A phenylalanine on a helix of the target, an EndoU domain-containing protein from the Terrabacteria group, marks the site considered here. Two helices of a 90-residue minibinder gather around its ring. All structures and binding outcomes described are computed predictions, and none comes from an experiment.

Target sequence: MNTKGSGTSVSNFALVHSNEGAFTRSQTRENGKMVIKLRLNNGGHGQKGLELLDKYGIKYNIVKIYPNGVRIGNVPNHKERSKQKGTGQSWFPKSWTEKDIRHAGEHVAGLKSNRHVPDGKTIYGVYKGVRVGVKRTYGKIATVFPDADQSSVIKRRHRK

Starting binder: MDKKLIKRLEKSINEIADMAEKKDKKGVKHDIIMTAKHLKTPEQKKLFLKLTKEAMKNPKIGKKLKKGFKNPKSENWEERLEKLIKKFLK

Folding the sequences together gives this model.
Amino acid sequence: MNTKGSGTSVSNFALVHSNEGAFTRSQTRENGKMVIKLRLNNGGHGQKGLELLDKYGIKYNIVKIYPNGVRIGNVPNHKERSKQKGTGQSWFPKSWTEKDIRHAGEHVAGLKSNRHVPDGKTIYGVYKGVRVGVKRTYGKIATVFPDADQSSVIKRRHRK
Amino acid sequence: MDKKLIKRLEKSINEIADMAEKKDKKGVKHDIIMTAKHLKTPEQKKLFLKLTKEAMKNPKIGKKLKKGFKNPKSENWEERLEKLIKKFLK
């Protein structure tokens, strides 16, 4: 039974966090005008998250696109240093919806090998050909994201 | 006010009520924290509190919330829930 302390459902705002992201908002005066500045704080691993970066004028770099559609890269003004350069930020394939992200998180958290992993540690699984990471806080799924390293799920050609 | 945000907040409050009914204190805290992360203006925070107070008065939702916040040492479960939410809206 995986319901006690090892929840497998993804709450409404855990989905918003994973798909769209959480943004830090501030207001400053520039040239006599009020300017709102937004930065990606965490999350935002869905296509909607990228669309919000575009909408808010936040620069991002896609460094690699895996054959399964997972994108990795960075967001230079991210609040976390590890996401500002290199491949610290990952995005699900463009075609994945909020529903796909929810099902991926539920699938991974529901795997028997993952049921008793402590909060704060990342658990992993494969859903629709993507290696998916899940983090739990307070026994509930808080973040669903694609692993930056998809090599284990990408079929390699072999010479025999 | 944004109709999409209201729907999201109402869904979150229902999730909190479901967790409260199950006596899942960690789940309640989780849902409140995740909701609060996406409320950046005073108006949005006030909206969350308003909708929570309305839910306390709803026959179905209020009953679930009461089950989770009723304390033999305290008779005012509404204040306990409100204080918990305000803690994370700071």
């Amino acid at each position: 039974m995986n319901t006690k302390g090892s929840g497998t459902s993804v709450s409404n705002f855990a989905l918003v966090h994973s798909n769209e992201g959480a943004f830090t908002r501030s207001q400053t005066r520039e040239n006599g005008k009020m300017v709102i500045k937004l930065r990606l704080n965490n999350g935002g691993h869905g296509q909607k998250g990228l669309e919000l970066l575009d909408k808010y004028g936040i620069k991002y770099n896609i460094v690699k696109i895996y054959p399964n559609g997972v994108r990795i890269g960075n967001v230079p003004n991210h609040k976390e240093r590890s996401k500002q350069k290199g491949t610290g930020q990952s995005w699900f394939p463009k075609s994945w919806t909020e529903k796909d992200i929810r099902h991926a998180g539920e699938h991974v958290a529901g795997l028997k090998s993952n049921r008793h992993v402590p909060d704060g540690k990342t658990i992993y699984g494969v859903y629709k050909g993507v290696r998916v990471g899940v983090k739990r806080t307070y026994g509930k799924i808080a973040t669903v994201f694609p692993d930056a390293d998809q090599s284990s799920v990408i079929k390699r050609r072999h010479r025999k | 006010m944004d109709k999409k945000l209201i729907k999201r907040l109402e869904k979150s409050i229902n999730e909190i009520a479901d967790m409260a009914e199950k006596k899942d204190k960690k789940g309640v805290k989780h849902d409140i924290i995740m909701t609060a992360k996406h409320l950046k203006t005073p108006e949005q925070k006030k909206l969350f509190l308003k909708l929570t107070k309305e839910a306390m008065k709803n026959p179905k939702i209020g009953k679930k919330l009461k089950k989770g916040f009723k304390n033999p040492k305290s008779e005012n479960w509404e204040e306990r829930l409100e204080k918990l939410i305000k803690k994370f809206l700071k």

That phenylalanine, Phe13, meets Arg8, Leu9 and Ser12 from the binder's first helix and Met34, Thr35 and His38 from its second. The second helix also lies against the target segment from Thr137 to Ala142. Each round edits the parent, meaning the best design so far, and is judged against it.

## Round 1: K11Y, K29R, K40L

The combination of K11Y, K29R and K40L is predicted to diminish binding greatly. In the parent, binder Lys11 rests on target Asn12, Lys29 rests on target Tyr138, and Lys40 grazes target Phe23 and Arg25. The variant cannot be placed reliably, so its contacts offer no explanation, and it is discarded.

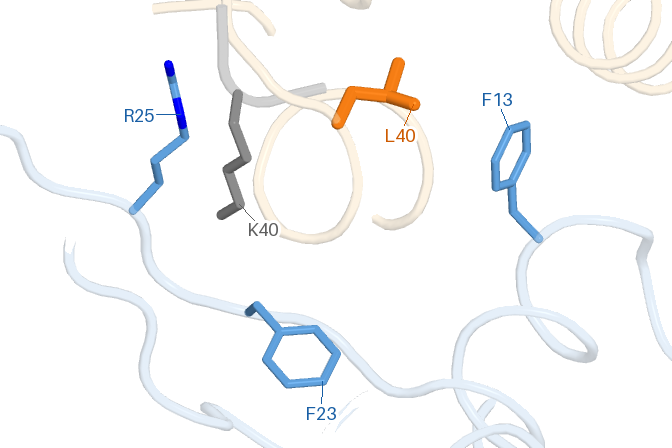
K40L laid onto the parent's pose, with the old side chain in gray, the new in orange, and target Phe13, Phe23 and Arg25 in blue. The close-ups each come from a single predicted structure, whose polar contacts are dashed; the description keeps to bonds found in a majority of the models.

## Round 2: N14D, K29L

With N14D and K29L, the design is a better predicted binder and becomes the parent. Leu29 keeps the contact with target Tyr138, and a nonpolar side chain may suit that ring better than lysine. Nearby, binder His30 leaves Tyr138 and gains a hydrogen bond to target Ser11. Binder position 14 has no steady contact in either form, although an indirect contribution remains possible.

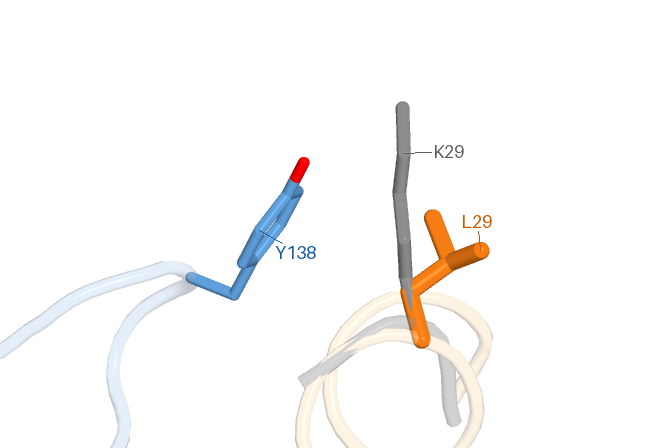
K29L beside target Tyr138.

## Round 3: I33Y, K40R, E75D

Together, I33Y, K40R and E75D are predicted to boost binding, and all are carried forward. The larger Tyr33 reaches target Thr137 as well as Tyr138. Arg40, in a binder loop, settles against target Phe23 and Arg25, which lysine only brushed, perhaps because its flat guanidinium group packs well on such surfaces. Binder His30 gains a hydrogen bond to the Thr137 backbone, and binder Phe88 now meets Tyr138. Asp75 makes no lasting contact, so broader packing is the likelier cause.

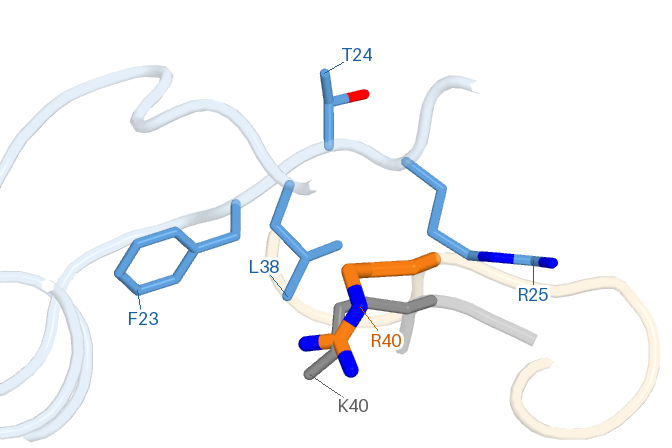
K40R with target Phe23, Thr24, Arg25 and Leu38.

## Round 4: T35I, K37Q

The pair T35I and K37Q is predicted to be neutral, and the parent stands. On the second helix, Ile35 lies against target Phe13 as threonine did, while Gln37, like lysine, only skims target Ala22 and Asn42. The similar contacts fit the similar outcome.

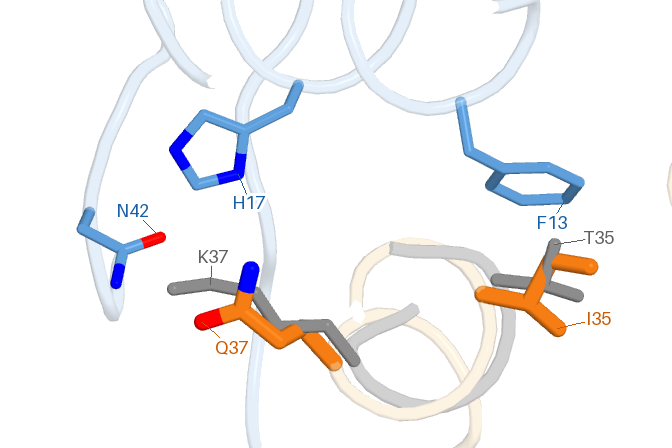
K37Q and T35I with target Phe13, His17 and Asn42.

## Round 5: S12I, K37E

Introducing S12I and K37E gives a far poorer predicted binder. No dependable bound arrangement emerges. Branched isoleucine may not fit where the small binder Ser12 meets target Phe13, or the charge reversal near target His17 and Asn42 may be unfavorable.

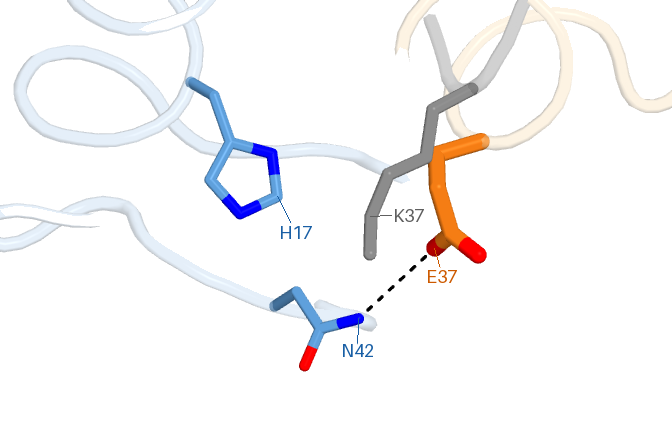
K37E near target His17 and Asn42.

## Round 6: L9Y, K11T, T35L

The variant carrying L9Y, K11T and T35L is predicted to bind worse. Binder positions 9 and 35 still touch target Phe13, and position 11 still touches target Asn12, but binder Phe88 loses target Tyr138. Bulkier residues around Phe13 may shift the binder enough to loosen that contact.

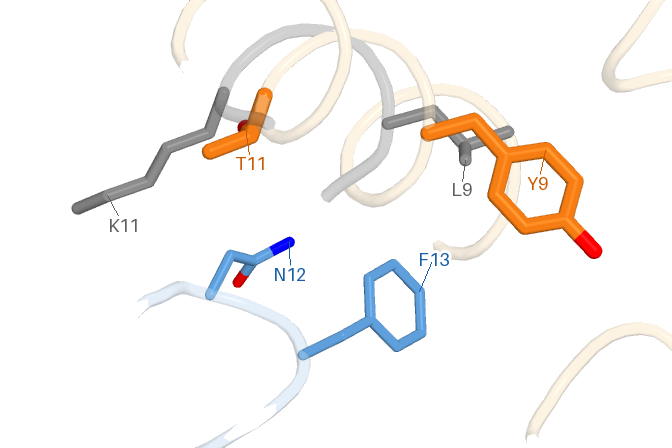
K11T and L9Y with target Asn12 and Phe13.

## Round 7: D24E, G27D, R40A

As a set, D24E, G27D and R40A are predicted to be strongly deleterious. The variant's placement is uncertain, leaving only the parent as a guide. There, binder Asp24 forms a salt bridge with target Lys140, and Gly27 sits close to the same lysine, where a side chain might crowd it. Alanine also lacks the reach of binder Arg40 toward target Phe23 and Arg25.

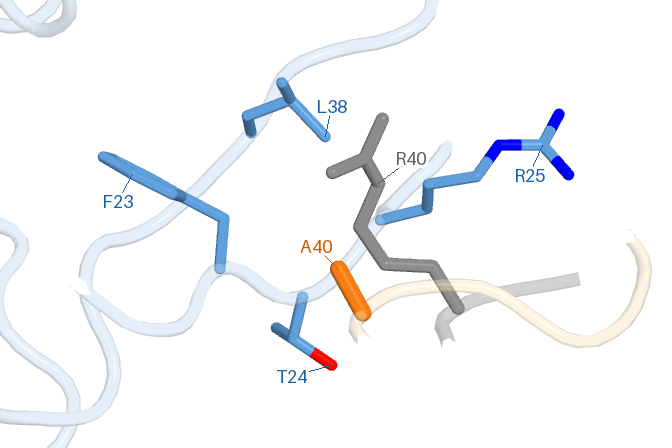
R40A laid onto the parent's pose, with target Phe23, Thr24, Arg25 and Leu38.

## Round 8: E15K, T35I

E15K combined with T35I is predicted to diminish binding. Binder Glu15 lies against target Ser11 and Asn12 and accepts a hydrogen bond from the Asn12 backbone. A lysine side chain cannot accept that bond, and Lys15 disengages. Binder His30 also loses its bonds to target Ser11 and Thr137. Since Ile35 stays on target Phe13 and was tolerated in round 4, E15K is the likelier cause.

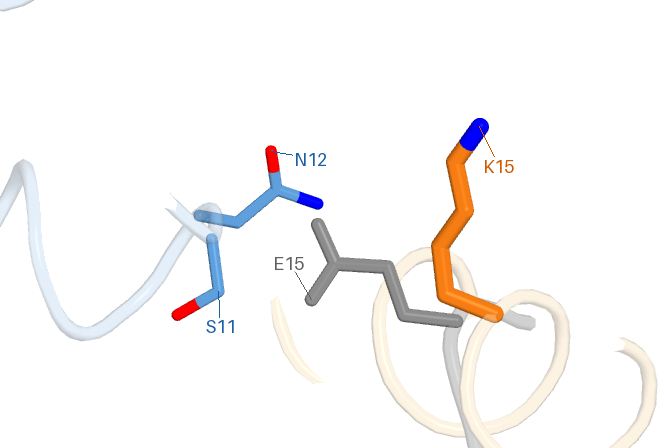
E15K beside target Ser11 and Asn12.

## Round 9: D31N, N71S

The edits D31N and N71S are predicted to be beneficial, and both enter the parent. Asn31 only brushes target Ser11, as aspartate did, and binder loop position 71 has no steady partner before or after. Binder Arg8 even loses a backbone hydrogen bond with target Asn12. The contacts do not explain the gain, though removing a charge at the interface margin could lower the cost of shedding water.

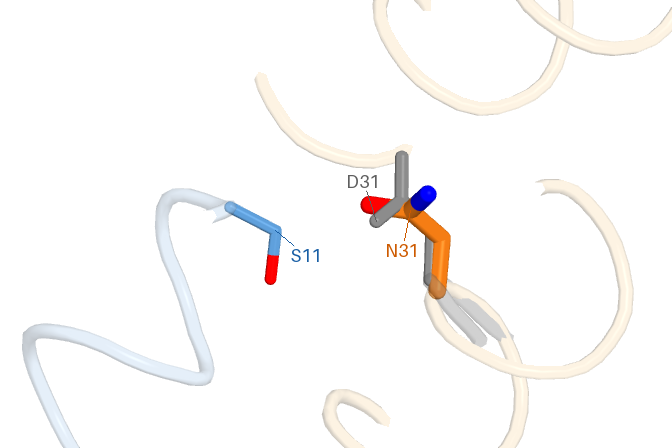
D31N near target Ser11.

## Round 10: E15D, K37R, F88V

With E15D, K37R and F88V, the design is predicted to bind far worse. Arg37 gains a hydrogen bond to target Asn42, but the shorter Asp15 loses the bond to the backbone of target Asn12, and Val88 no longer reaches target Tyr138. Length may therefore matter at binder position 15 even when charge is conserved.

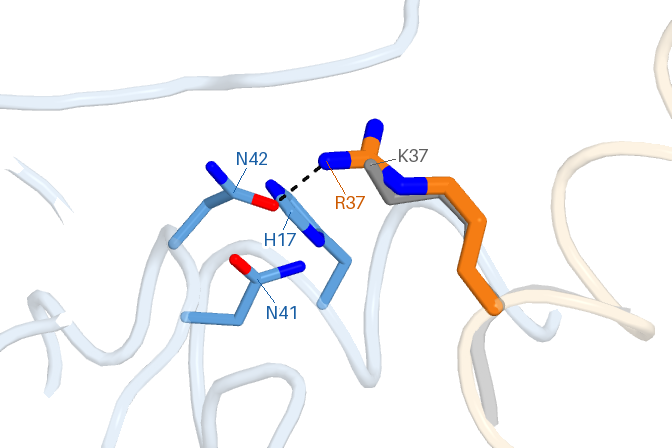
K37R with target His17, Asn41 and Asn42.

## Round 11: R8L, L9W, K26L

R8L, L9W and K26L yield a much poorer predicted binder. In the current parent, binder Arg8 lies along target Phe13 and Val16 and forms a salt bridge with target Glu20. Leucine retains only Phe13. Trp9 stays on Phe13 and Leu26 on target Tyr138, so the added hydrophobicity brings no new partners to offset the loss.

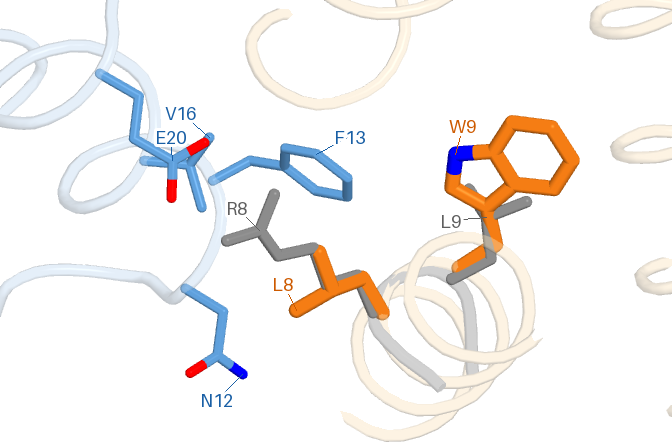
R8L and L9W with target Asn12, Phe13, Val16 and Glu20.

## Round 12: R8E, H30D

The acidic pair R8E and H30D is predicted to diminish binding sharply. No reliable complex is obtained. Glu8 would plausibly repel target Glu20. Aspartate is also unlikely to replace binder His30, whose ring lies against target Lys140 and Ala142 and which hydrogen-bonds to target Ser11 and the backbones of Thr137 and Ile141.

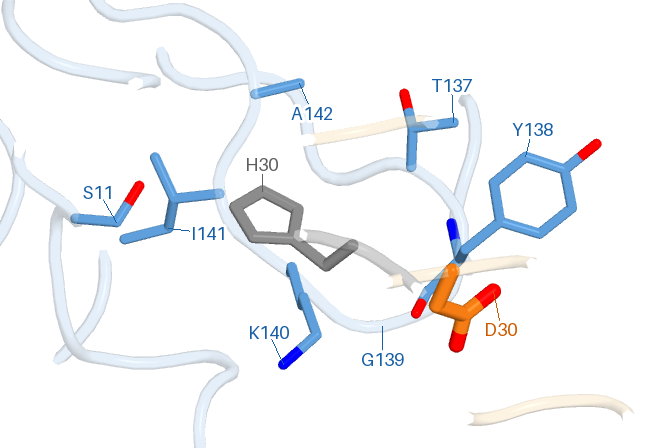
H30D with target Ser11 and the segment from Thr137 to Ala142.

## Round 13: R8Y, R40K

Pairing R8Y with R40K is predicted to be highly deleterious. The binder again has no well-defined position. Tyrosine cannot form the salt bridge with target Glu20, and lysine at binder position 40 only grazed target Phe23 in the starting design, so both edits may contribute.

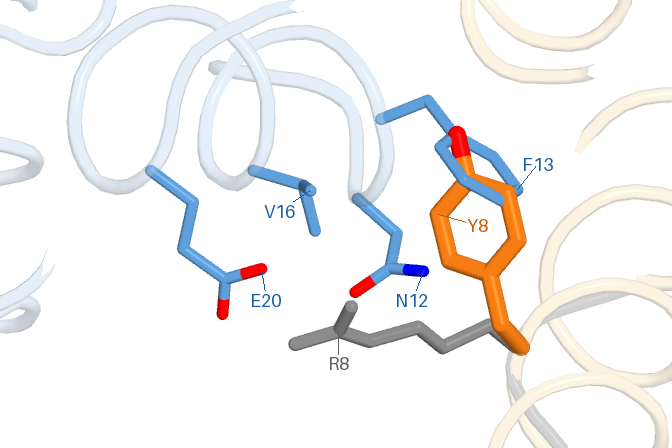
R8Y laid onto the parent's pose, with target Asn12, Phe13, Val16 and Glu20.

## Round 14: R8A, L29F, R40V

A design bearing R8A, L29F and R40V is predicted to bind worse. Ala8 keeps target Phe13 but loses Val16 and Glu20, while Val40 trades target Phe23 for Arg25. Phe29 remains on target Tyr138, which points tentatively to the missing arginines as the cause.

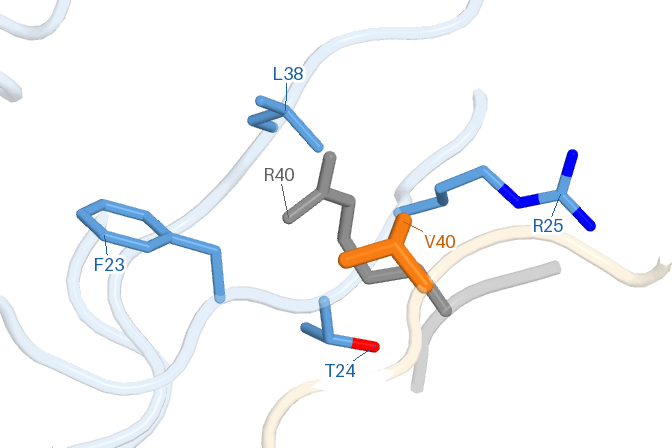
R40V with target Phe23, Thr24, Arg25 and Leu38.

## Round 15: L29I, T35Y

L29I and T35Y make a far poorer predicted binder. Ile29 still meets target Tyr138 and Tyr35 still meets target Phe13, but binder Phe88 parts from Tyr138. The same contact disappeared with T35L in round 6, suggesting that bulk at position 35 can displace the binder, although the altered branching at position 29 could also be responsible.

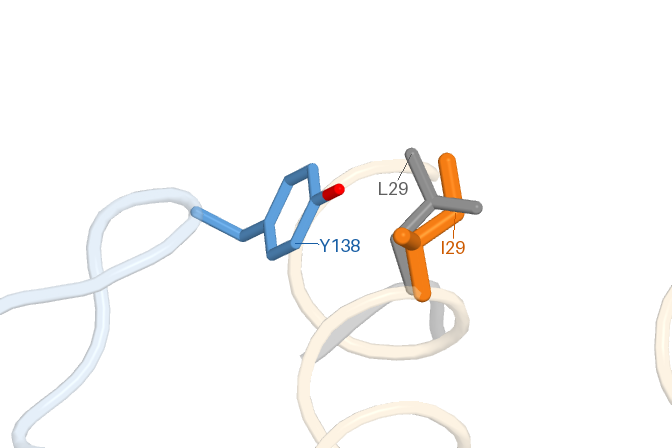
L29I beside target Tyr138.

## Round 16: M34W, K37L, F88Y

Taken together, M34W, K37L and F88Y are predicted to diminish binding substantially. Trp34 touches the same target residues as methionine: Phe13, Ala14, His17 and Ala142. Leu37 rests on target Ala22, and Tyr88 hydrogen-bonds to target Tyr138. However, binder His30 loses its bond to the backbone of target Ile141, and binder Tyr33 leaves target Thr137. The rigid indole may wedge the second helix away from these strands.

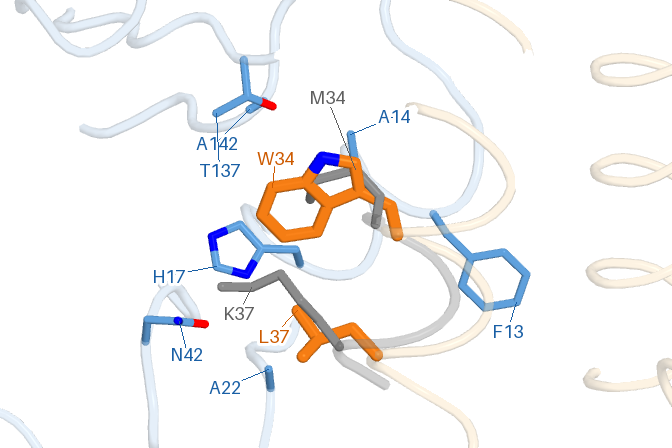
M34W and K37L with target Phe13, Ala14, His17, Ala22 and Ala142.

## Round 17: K11A, E15Q, D24N

After K11A, E15Q and D24N, the design is predicted to bind much worse. Gln15 preserves the hydrogen bond to the backbone of target Asn12 but not the surrounding packing, and Ala11 loses Asn12 altogether. Uncharged Asn24 gives up the salt bridge with target Lys140. The backbone bond alone appears insufficient.

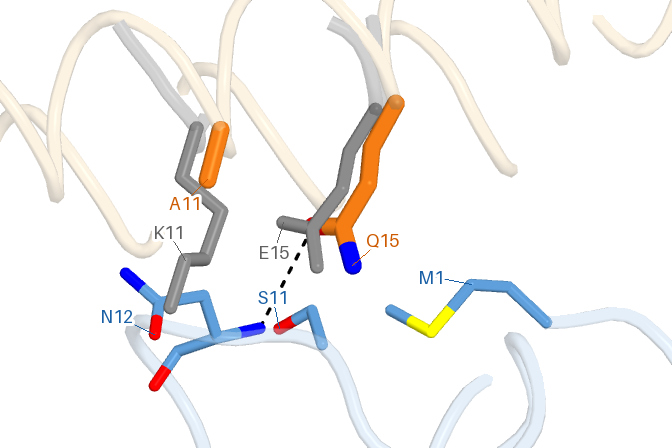
E15Q and K11A with target Met1, Ser11 and Asn12.

## Round 18: R8M, R40I

The edits R8M and R40I are predicted to be deleterious. Met8 covers target Phe13 and Val16 as arginine did, and Ile40 touches target Phe23 and Arg25. With packing preserved, the lost salt bridge to target Glu20 is a plausible cause, though the edits are not tested separately.

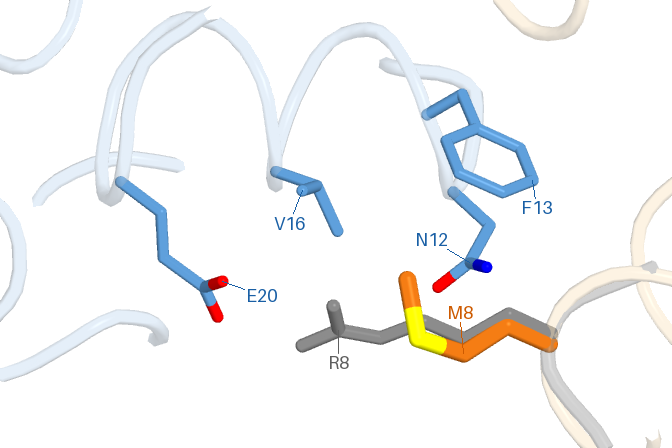
R8M with target Asn12, Phe13, Val16 and Glu20.

## What the target asks of a binder

The best design is that of round 9, which carries N14D, K29L, D31N, I33Y, K40R, N71S and E75D. It is a far better predicted binder than the start, and its interface is modelled with confidence.

Final binder: MDKKLIKRLEKSIDEIADMAEKKDKKGVLHNIYMTAKHLRTPEQKKLFLKLTKEAMKNPKIGKKLKKGFKSPKSDNWEERLEKLIKKFLK

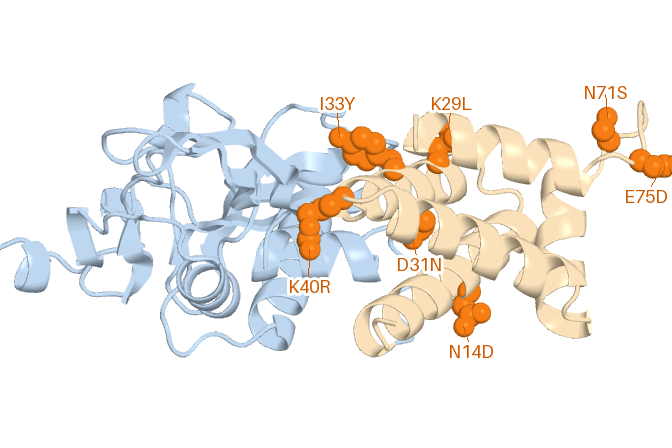
The final complex, with the target in pale blue, the binder in pale orange and side chains that differ from the start as orange spheres.

The predictions favor a binder that encloses two aromatic residues of the target. Phe13 is served by small or medium side chains at binder Leu9, Ser12 and Thr35, alongside flexible Met34 and the ring of His38. Tyr138 is served by the nonpolar surfaces of binder Leu29, Tyr33 and Phe88, with Lys26 adjoining. Binder Arg40 extends the interface to target Phe23.

Around this packing, the favored designs keep specific polar partners: Arg8 for target Glu20, Glu15 for the backbone of target Asn12, Asp24 for target Lys140, and His30 for target Ser11 and the strand backbone. The predictions disfavor removing or reversing those charges, shortening binder positions 15, 40 or 88, and placing large aromatics at binder positions 9, 34 or 35. Because every round combines edits, each of these preferences remains an inference.